# Reading mutations at an antibody interface

The target was an excisionase family DNA binding protein from Nonomuraea.

Target sequence: MTIEKLGDKLFATVPEVSRILRADERTIRKAIGEGQIPATKVGAIHRVPVAWLRGQALLNAPDIEVEVISSAA

Starting antibody Fv, numbered sequentially along each chain: VH: QVQLVQSGAEVKKPGASVKVSCKASGYNFNRYYISWVRQAPGQGIEWMGWINPLLRLKNYAQKVQGRVTMTTDRSTSTAYMDLRSLRSDDTAVYYCARGPTGLFPVPPDEWSMDVWGQGTTVTVSS VL: DVVMTQSPLSLPVTLGQPASISCRSSQSLVDDDGDTYLNWFQQRPGQSPRRLIYKVSNRSSGVPDRFSGSGSGTDFTLKISRVEAEDVGFYYCMQDYGIPLTFGGGTKVEIK

The two are predicted to dock like this:
Amino acid sequence: MTIEKLGDKLFATVPEVSRILRADERTIRKAIGEGQIPATKVGAIHRVPVAWLRGQALLNAPDIEVEVISSAA
Amino acid sequence: QVQLVQSGAEVKKPGASVKVSCKASGYNFNRYYISWVRQAPGQGIEWMGWINPLLRLKNYAQKVQGRVTMTTDRSTSTAYMDLRSLRSDDTAVYYCARGPTGLFPVPPDEWSMDVWGQGTTVTVSS
Amino acid sequence: DVVMTQSPLSLPVTLGQPASISCRSSQSLVDDDGDTYLNWFQQRPGQSPRRLIYKVSNRSSGVPDRFSGSGSGTDFTLKISRVEAEDVGFYYCMQDYGIPLTFGGGTKVEIK
Repeated sequence: MTIEKLGDKLFATVPEVSRILRADERTIRKAIGEGQIPATKVGAIHRVPVAWLRGQALLNAPDIEVEVISSAA
Repeated sequence: QVQLVQSGAEVKKPGASVKVSCKASGYNFNRYYISWVRQAPGQGIEWMGWINPLLRLKNYAQKVQGRVTMTTDRSTSTAYMDLRSLRSDDTAVYYCARGPTGLFPVPPDEWSMDVWGQGTTVTVSS
Repeated sequence: DVVMTQSPLSLPVTLGQPASISCRSSQSLVDDDGDTYLNWFQQRPGQSPRRLIYKVSNRSSGVPDRFSGSGSGTDFTLKISRVEAEDVGFYYCMQDYGIPLTFGGGTKVEIK
């Protein structure tokens, strides 16, 4: 599953996050419990913000090459 | 060009450990998971686990859970598979293979283990 | 875990004749996104596996069109329309629908 398939959804379920990130649901639930993955809990159901997922893709985009200009000696 | 190059063959005694490396080049290392599989002589392919570069998420196959550690080094674009407490039935060719996560757009042709390393033979014998 | 069952285990074929390999999964490989996560790999003698087909029927770049994949749900087929000498080796189906990733037991294709 790709994140594009979530469309305009505001939240993803644990099964959806599991399939996007390629980690089993137990691993995702552990990461939520440890605060690595944010979630809103409604009853027994975790809801992961899709905006957070999209933000992870942006933060891990290809490295920006930074040209370091050194003073001439 | 996309390439995965693995470390050389290893001969080990039972109870030892082996660490196999898989150096990636020609693509953005952080966008693709690295799976490790093995193939015992004359046998099929067995998945050992994988590491997701985002958030460093990992899953290991039940058979090797507790004996395997998978890591990455972003500065060298290298994945590692460390297998401890070796037994004779760990004798196999070990392969790394990449695949995308669903978080990044990739060309369709890059799905599902599109690139494999050349393999690393690990022999465990007394 | 998803169990992948291949048949036949050994497939002797005459050059120029068709070959067909079956793969069945213990559960549906269709995801909520509508895609089906079934793939085929070729392993020639002494080589690493090479992906032939992804998502049931899509040929990888550089794979000859004599290879085709089909199927749905739990029942899948790899066909070689006219077997060539270079097609000798092992063929594996693999699912990446769920974790753990699992492979079929393999099919040995050989020239008789």

No experimental measurements were involved, so every structure and binding effect here is a computational prediction.

## Design 1

The starting antibody, our first template, received two heavy-chain mutations: Y to V at position 33 and L to M at position 103. The result was expected to bind about as well as before, and the template stayed.

In CDR-H1, valine still touched target R22. In CDR-H3, methionine kept leucine's contacts with target I20, L21, L53 and A57 and also reached Q56. A flexible, nonpolar side chain apparently suited this hydrophobic patch, although light D96 lost its backbone hydrogen bond to target R22.

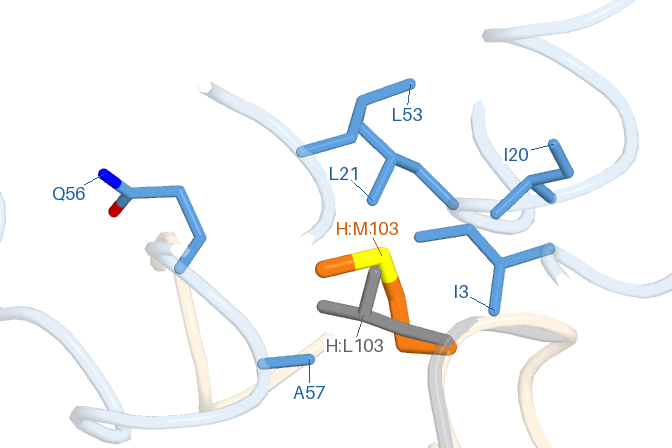
Heavy L to M at position 103 near target I20, L21, L53 and A57, with the old side chain gray, the new one orange and target residues blue. Each close-up shows one of several predicted models, with close polar atoms joined by dashes; only those that persist from model to model count as bonds in the text.

## Design 2

Heavy L to Y at position 54 was combined with heavy L to N at position 103 and light D to Y at position 33. A much weaker binder was expected, and the template was kept.

No reliable binding arrangement emerged, so the new contacts were unknown. Heavy L54 had rested against target Q56 and N60, and light D33 against target K5. Placing polar asparagine in the hydrophobic patch was a plausible cost, but either bulky tyrosine could have contributed.

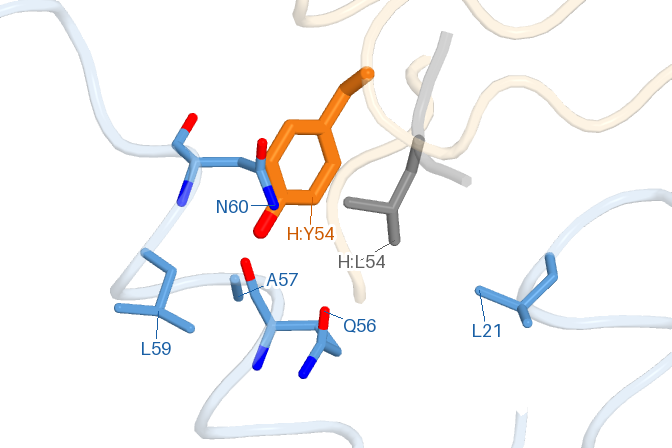
Heavy L to Y at position 54 near target Q56 and N60, overlaid on the template's pose.

## Design 3

With heavy R to S at position 31 and light D to L at position 33, the antibody was expected to be a weaker binder. Neither mutation was kept.

Serine gave up arginine's faint contact with target A61 and P62. Leucine, in CDR-L1, still lay against target K5, but without the earlier backbone hydrogen bond or a charge to complement lysine. Light D35 gained a salt bridge to target K5, while light D31 lost one to target R19. The rearranged polar contacts may have been less favorable overall.

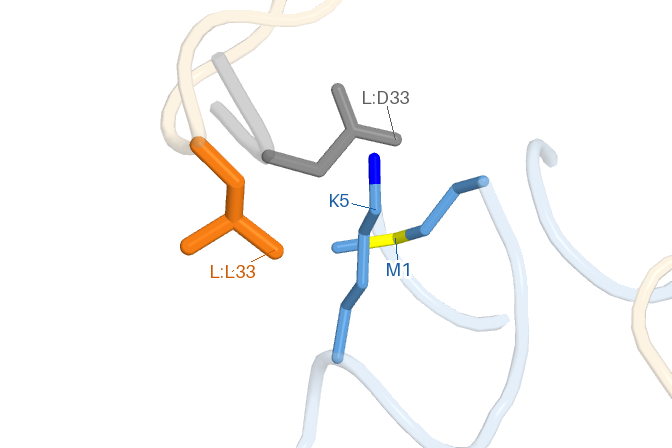
Light D to L at position 33 near target M1 and K5, with the template overlaid on the new pose.

## Design 4

Here the mutations were heavy L to T at position 103 and light Y to D at position 37. The expectation was weaker binding, so the template stood.

Threonine, shorter and more polar than leucine, only grazed target I3, I20, L21 and A57, probably leaving the patch underfilled. Aspartate lost tyrosine's hydrogen bond to the backbone of target M1, and the salt bridge from light D31 to target R19 also disappeared.

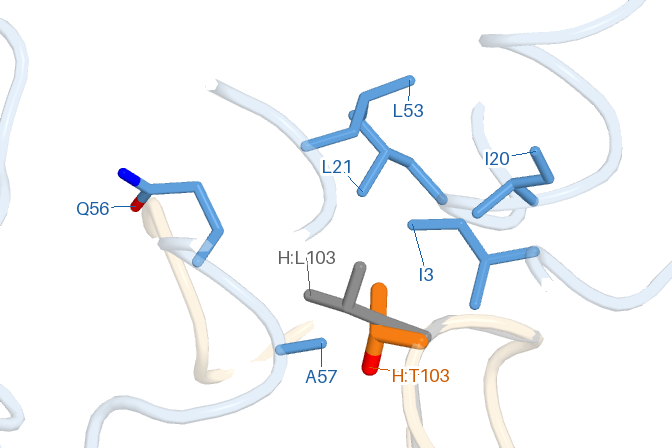
Heavy L to T at position 103 near target I3, I20, L21 and A57.

## Design 5

Three heavy-chain mutations came together: W to Q at position 50, L to M at position 103 and S to G at position 112. This design was expected to be a stronger binder and became the template.

In CDR-H2, tryptophan had simply leaned against target R22, whereas glutamine's amide hydrogen-bonded to its backbone. Methionine again extended to target Q56, and heavy position 112 stayed clear of the target. New hydrogen bonds joined heavy K58 to target T27, light D31 to target M1 and light Y97 to target R22. These may have outweighed light D96's lost salt bridge to target R22, though no single mutation could be credited.

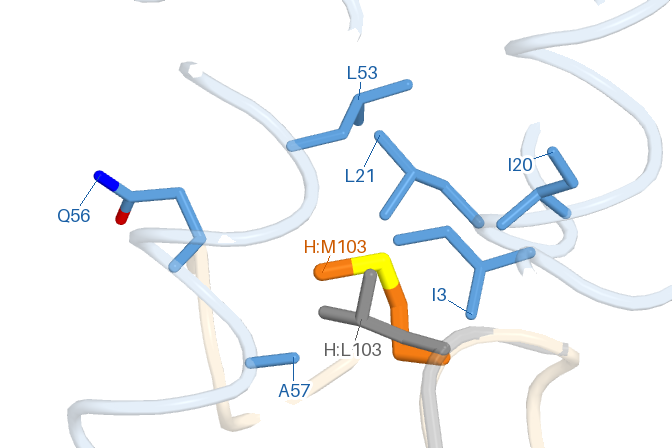
Heavy L to M at position 103 near target I20, L21, L53 and Q56.

## Design 6

The heavy chain took N to R at position 59 and F to N at position 104. Binding was expected to weaken, and both mutations were dropped.

Heavy N59 had hydrogen-bonded to target T27 and to the backbone and side chain of target D24. Arginine replaced this network with a salt bridge to D24. At heavy position 104, a hydrogen bond to target N60 replaced ring contacts with target A57 and N60. Attractive new bonds apparently did not repay what was removed.

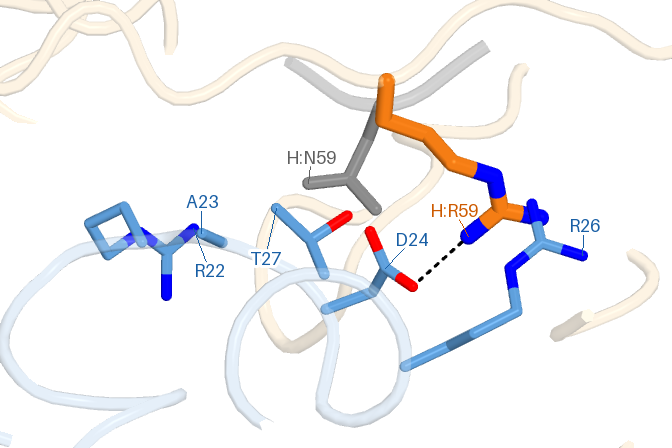
Heavy N to R at position 59 near target D24 and T27.

## Design 7

Pairing heavy N to R at position 52 with light D to G at position 33 gave what was expected to be a far weaker binder. The template remained.

The complex could not be modelled with confidence. Heavy N52 had hydrogen-bonded to the backbone of target L21, where a long, positive arginine might fit poorly beside target R22. Glycine removed a side chain that had touched target K5. Both explanations were tentative.

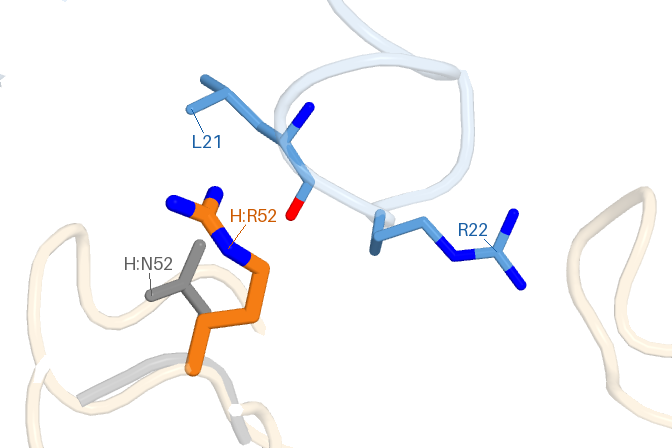
Heavy N to R at position 52 near target L21 and R22, overlaid on the template's pose.

## Design 8

This design carried heavy R to H at position 31, heavy N to A at position 52 and light D to N at position 33. It was expected to bind much more weakly and was set aside.

Histidine made no lasting contact. Alanine, whose side chain cannot hydrogen-bond, merely brushed target L21, while asparagine still touched target K5. The antibody shifted, separating heavy L54 from target N60 and heavy L55 from target Q36 and W52. This loosening of CDR-H2 may have mattered more than any one bond.

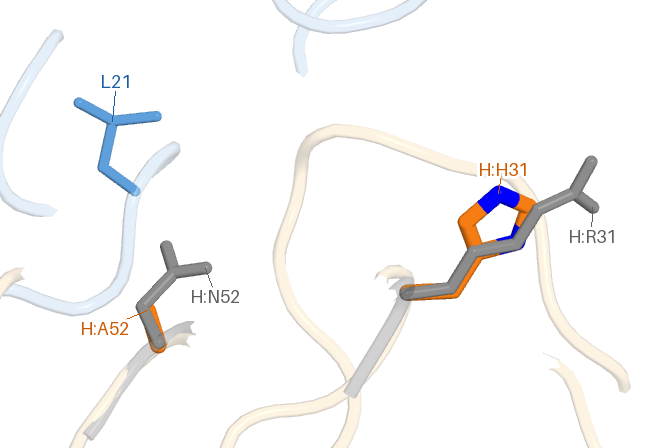
Heavy R to H at position 31 and N to A at position 52, with target L21 and the template overlaid on the new pose.

## Design 9

Heavy N to M at position 59 accompanied heavy G to V at position 102. The expected binding was far weaker, leaving the template in place.

No dependable pose was found, but the old contacts suggested causes. Methionine could not reproduce asparagine's hydrogen bonds to target D24 and T27. Heavy G102 had bonded backbone to backbone with target I3 and I20, a close approach that branched valine might obstruct.

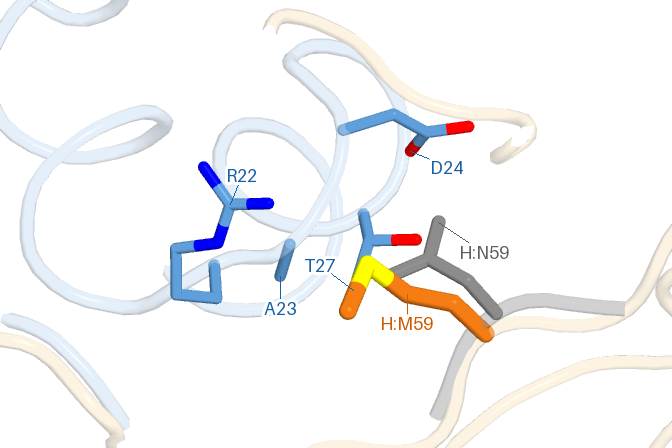
Heavy N to M at position 59 near target D24 and T27, overlaid on the template's pose.

## Design 10

After heavy T to F at position 101 and light D to Y at position 31, expected binding was essentially unchanged. The template was retained.

Phenylalanine kept contact with target R22 and added L21. Tyrosine lay against target M1 and R19, but lost aspartate's hydrogen bond to the former and salt bridge to the latter. Light Y97 also lost its bond to target R22. Added packing may have balanced the polar losses.

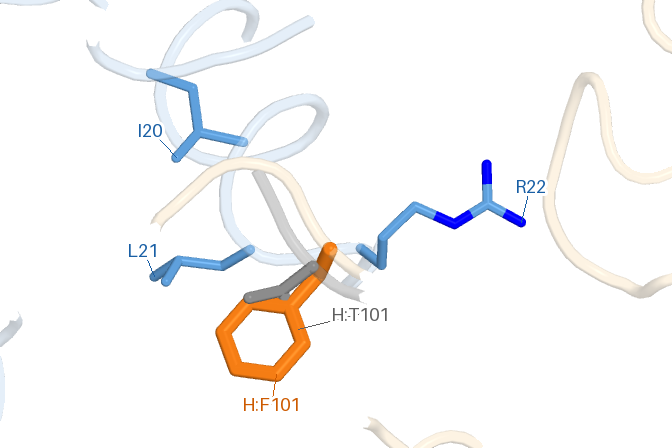
Heavy T to F at position 101 near target I20, L21 and R22.

## Design 11

Neighbors in heavy CDR-H2 changed: L to H at position 54 and L to I at position 55. A weaker binder was expected, and neither was carried forward.

Histidine traded contact with target N60 for a hydrogen bond to the backbone of target Q56. Isoleucine kept target L21 and reached I64, but lost W52 and the backbone bond to Q36. The pose moved, breaking bonds from heavy N30 to target N60 and heavy K58 to target T27. The loop seemed less well seated.

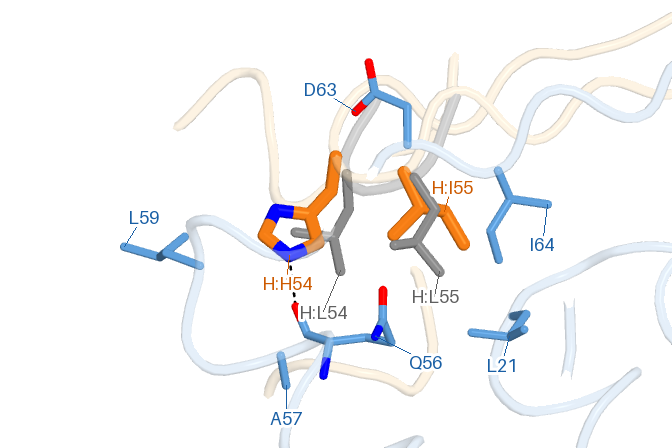
Heavy L to H at position 54 and L to I at position 55 near target L21, Q56 and I64, with the template overlaid on the new pose.

## Design 12

The mutations were heavy L to E at position 55 and light Y to F at position 37. This antibody was expected to be a much weaker binder, so the template stayed.

Glutamate still touched target L21 but lost W52 and Q36, and a charge in such nonpolar surroundings was probably costly. Nearby, heavy K58 and N59 lost hydrogen bonds to target T27 and D24, respectively. Phenylalanine surrendered only a slight contact with target M1.

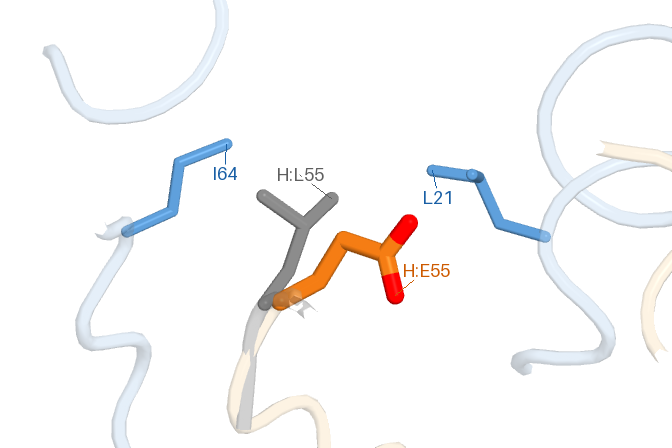
Heavy L to E at position 55 near target L21 and I64, with the template overlaid on the new pose.

## Design 13

Heavy L to V at position 57 and heavy F to I at position 104 were tried together. Expected binding fell sharply, and both were discarded.

The antibody could not be placed reliably. Leucine had spanned target L21, A23 and T27, and phenylalanine had covered target A57 and N60. Both replacements were hydrophobic but smaller and branched near the backbone, so reach and shape may have mattered.

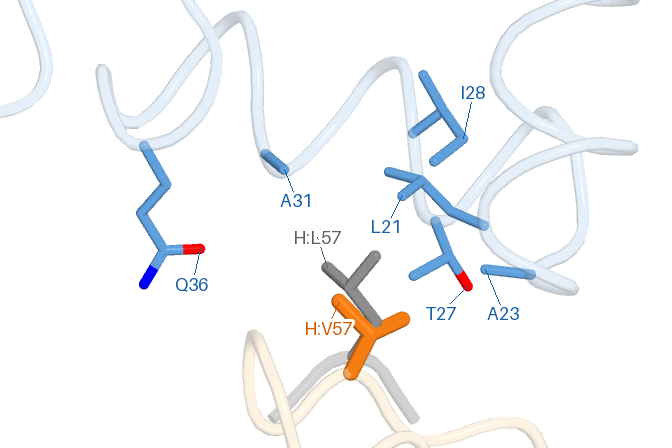
Heavy L to V at position 57 near target L21, A23 and T27.

## Design 14

The heavy chain received L to V at position 55 and K to A at position 58. A stronger binder was expected, and this became the template.

Valine kept target L21 and the backbone bond to Q36, exchanging W52 for Q56. Alanine only skimmed target T27, losing the backbone bond there. Meanwhile, heavy R56 gained a backbone bond to target Q36, heavy L54 met target Q56, and heavy N59 shifted its packing from target D24 to T27. Smaller side chains may have let CDR-H2 settle better, though their separate effects were unknown.

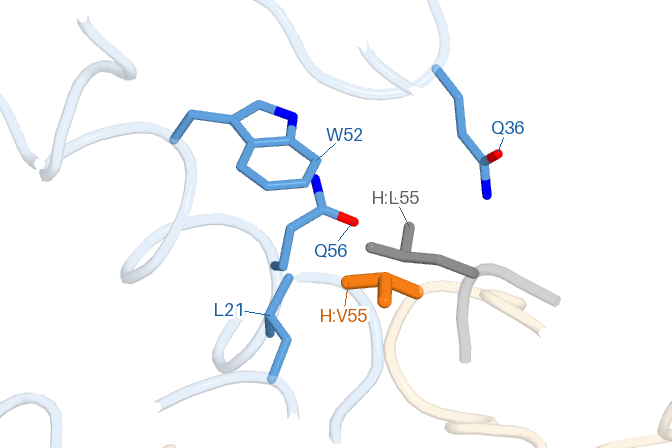
Heavy L to V at position 55 near target L21, Q36, W52 and Q56.

## Design 15

With heavy T to V at position 101 and light G to F at position 98, binding was expected to be weaker. The template did not change.

Valine touched target R22 as threonine had, while phenylalanine, in CDR-L3, lost glycine's marginal contact with it. Hydrogen bonds from light D31 to target M1 and light Y97 to target R22 vanished. Design 10 had lost both without an expected penalty, so the contacts did not fully explain this result.

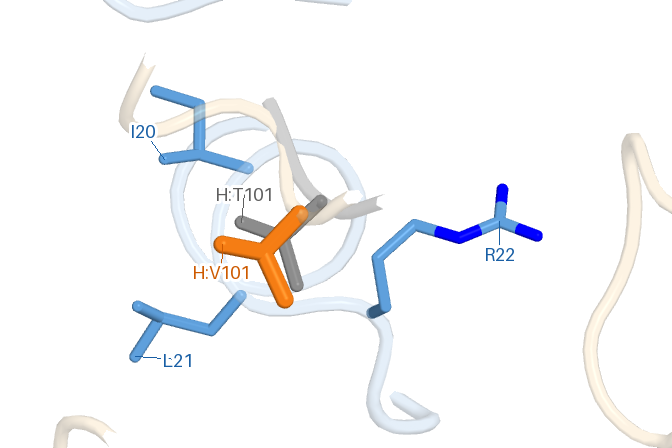
Heavy T to V at position 101 near target I20, L21 and R22.

## Design 16

Heavy R to I at position 56 was paired with light G to L at position 98. The design was expected to be an equally good binder, and the template was kept.

Isoleucine preserved the hydrogen bond to target Q36, understandably, since it came from the antibody's backbone. Leucine made no persistent contact, and light D31 again lost its bond to target M1, apparently at little cost.

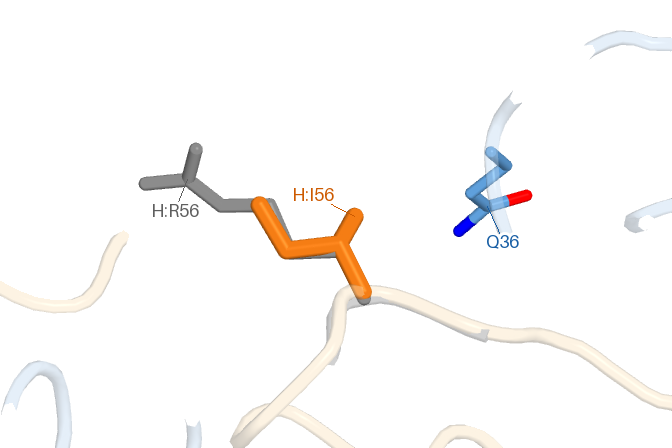
Heavy R to I at position 56 near target Q36.

## Design 17

Heavy Y to V at position 33 returned, alongside heavy P to N at position 105. The outcome was expected to be a stronger binder, and both mutations entered the template.

Proline had only grazed target E4, whereas asparagine hydrogen-bonded to it. Valine no longer touched target R22, which heavy W111 now contacted, and heavy T101 moved from target R22 to L21. Heavy N52 lost its bond to target L21, suggesting that bond was dispensable. The new bond to E4 plausibly helped, but was never tested alone.

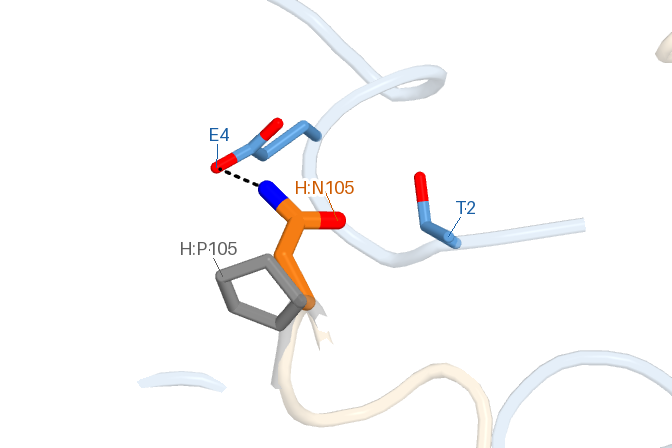
Heavy P to N at position 105 near target T2 and E4.

## What the predictions favored

Design 17 was the best overall, combining the mutations of designs 5, 14 and 17. It had a confidently modelled interface and was expected to be a far stronger binder than the starting antibody.

Final sequence: VH: QVQLVQSGAEVKKPGASVKVSCKASGYNFNRYVISWVRQAPGQGIEWMGQINPLVRLANYAQKVQGRVTMTTDRSTSTAYMDLRSLRSDDTAVYYCARGPTGMFNVPPDEWGMDVWGQGTTVTVSS VL: DVVMTQSPLSLPVTLGQPASISCRSSQSLVDDDGDTYLNWFQQRPGQSPRRLIYKVSNRSSGVPDRFSGSGSGTDFTLKISRVEAEDVGFYYCMQDYGIPLTFGGGTKVEIK

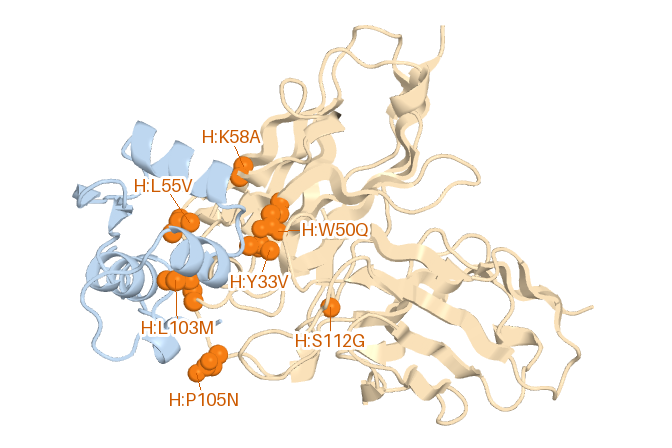
The final complex, with the target pale blue, the antibody pale orange and mutated side chains as orange spheres.

Heavy CDR-H2 and CDR-H3 carried most of the interface. The predictions favored a long, nonpolar side chain at heavy position 103, against target I3, I20, L21 and L53. Beside it, they favored heavy G102 for close backbone pairing and heavy F104 over target A57. Heavy L54, V55 and L57 supplied further nonpolar contact.

Polar positions seemed to need amides that could reach specific partners: heavy Q50 for the backbone of target R22, heavy N59 for target D24 and T27, and heavy N105 for target E4. Acidic residues in light CDR-L1 complemented the region around target M1 and K5.

Because mutations always came in groups, the cautions remained inferences. The predictions favored avoiding short polar residues at heavy position 103, charge at heavy 55, a side chain at heavy 102, smaller residues at heavy 57 and 104, and replacement of heavy N52, heavy N59 or light D33.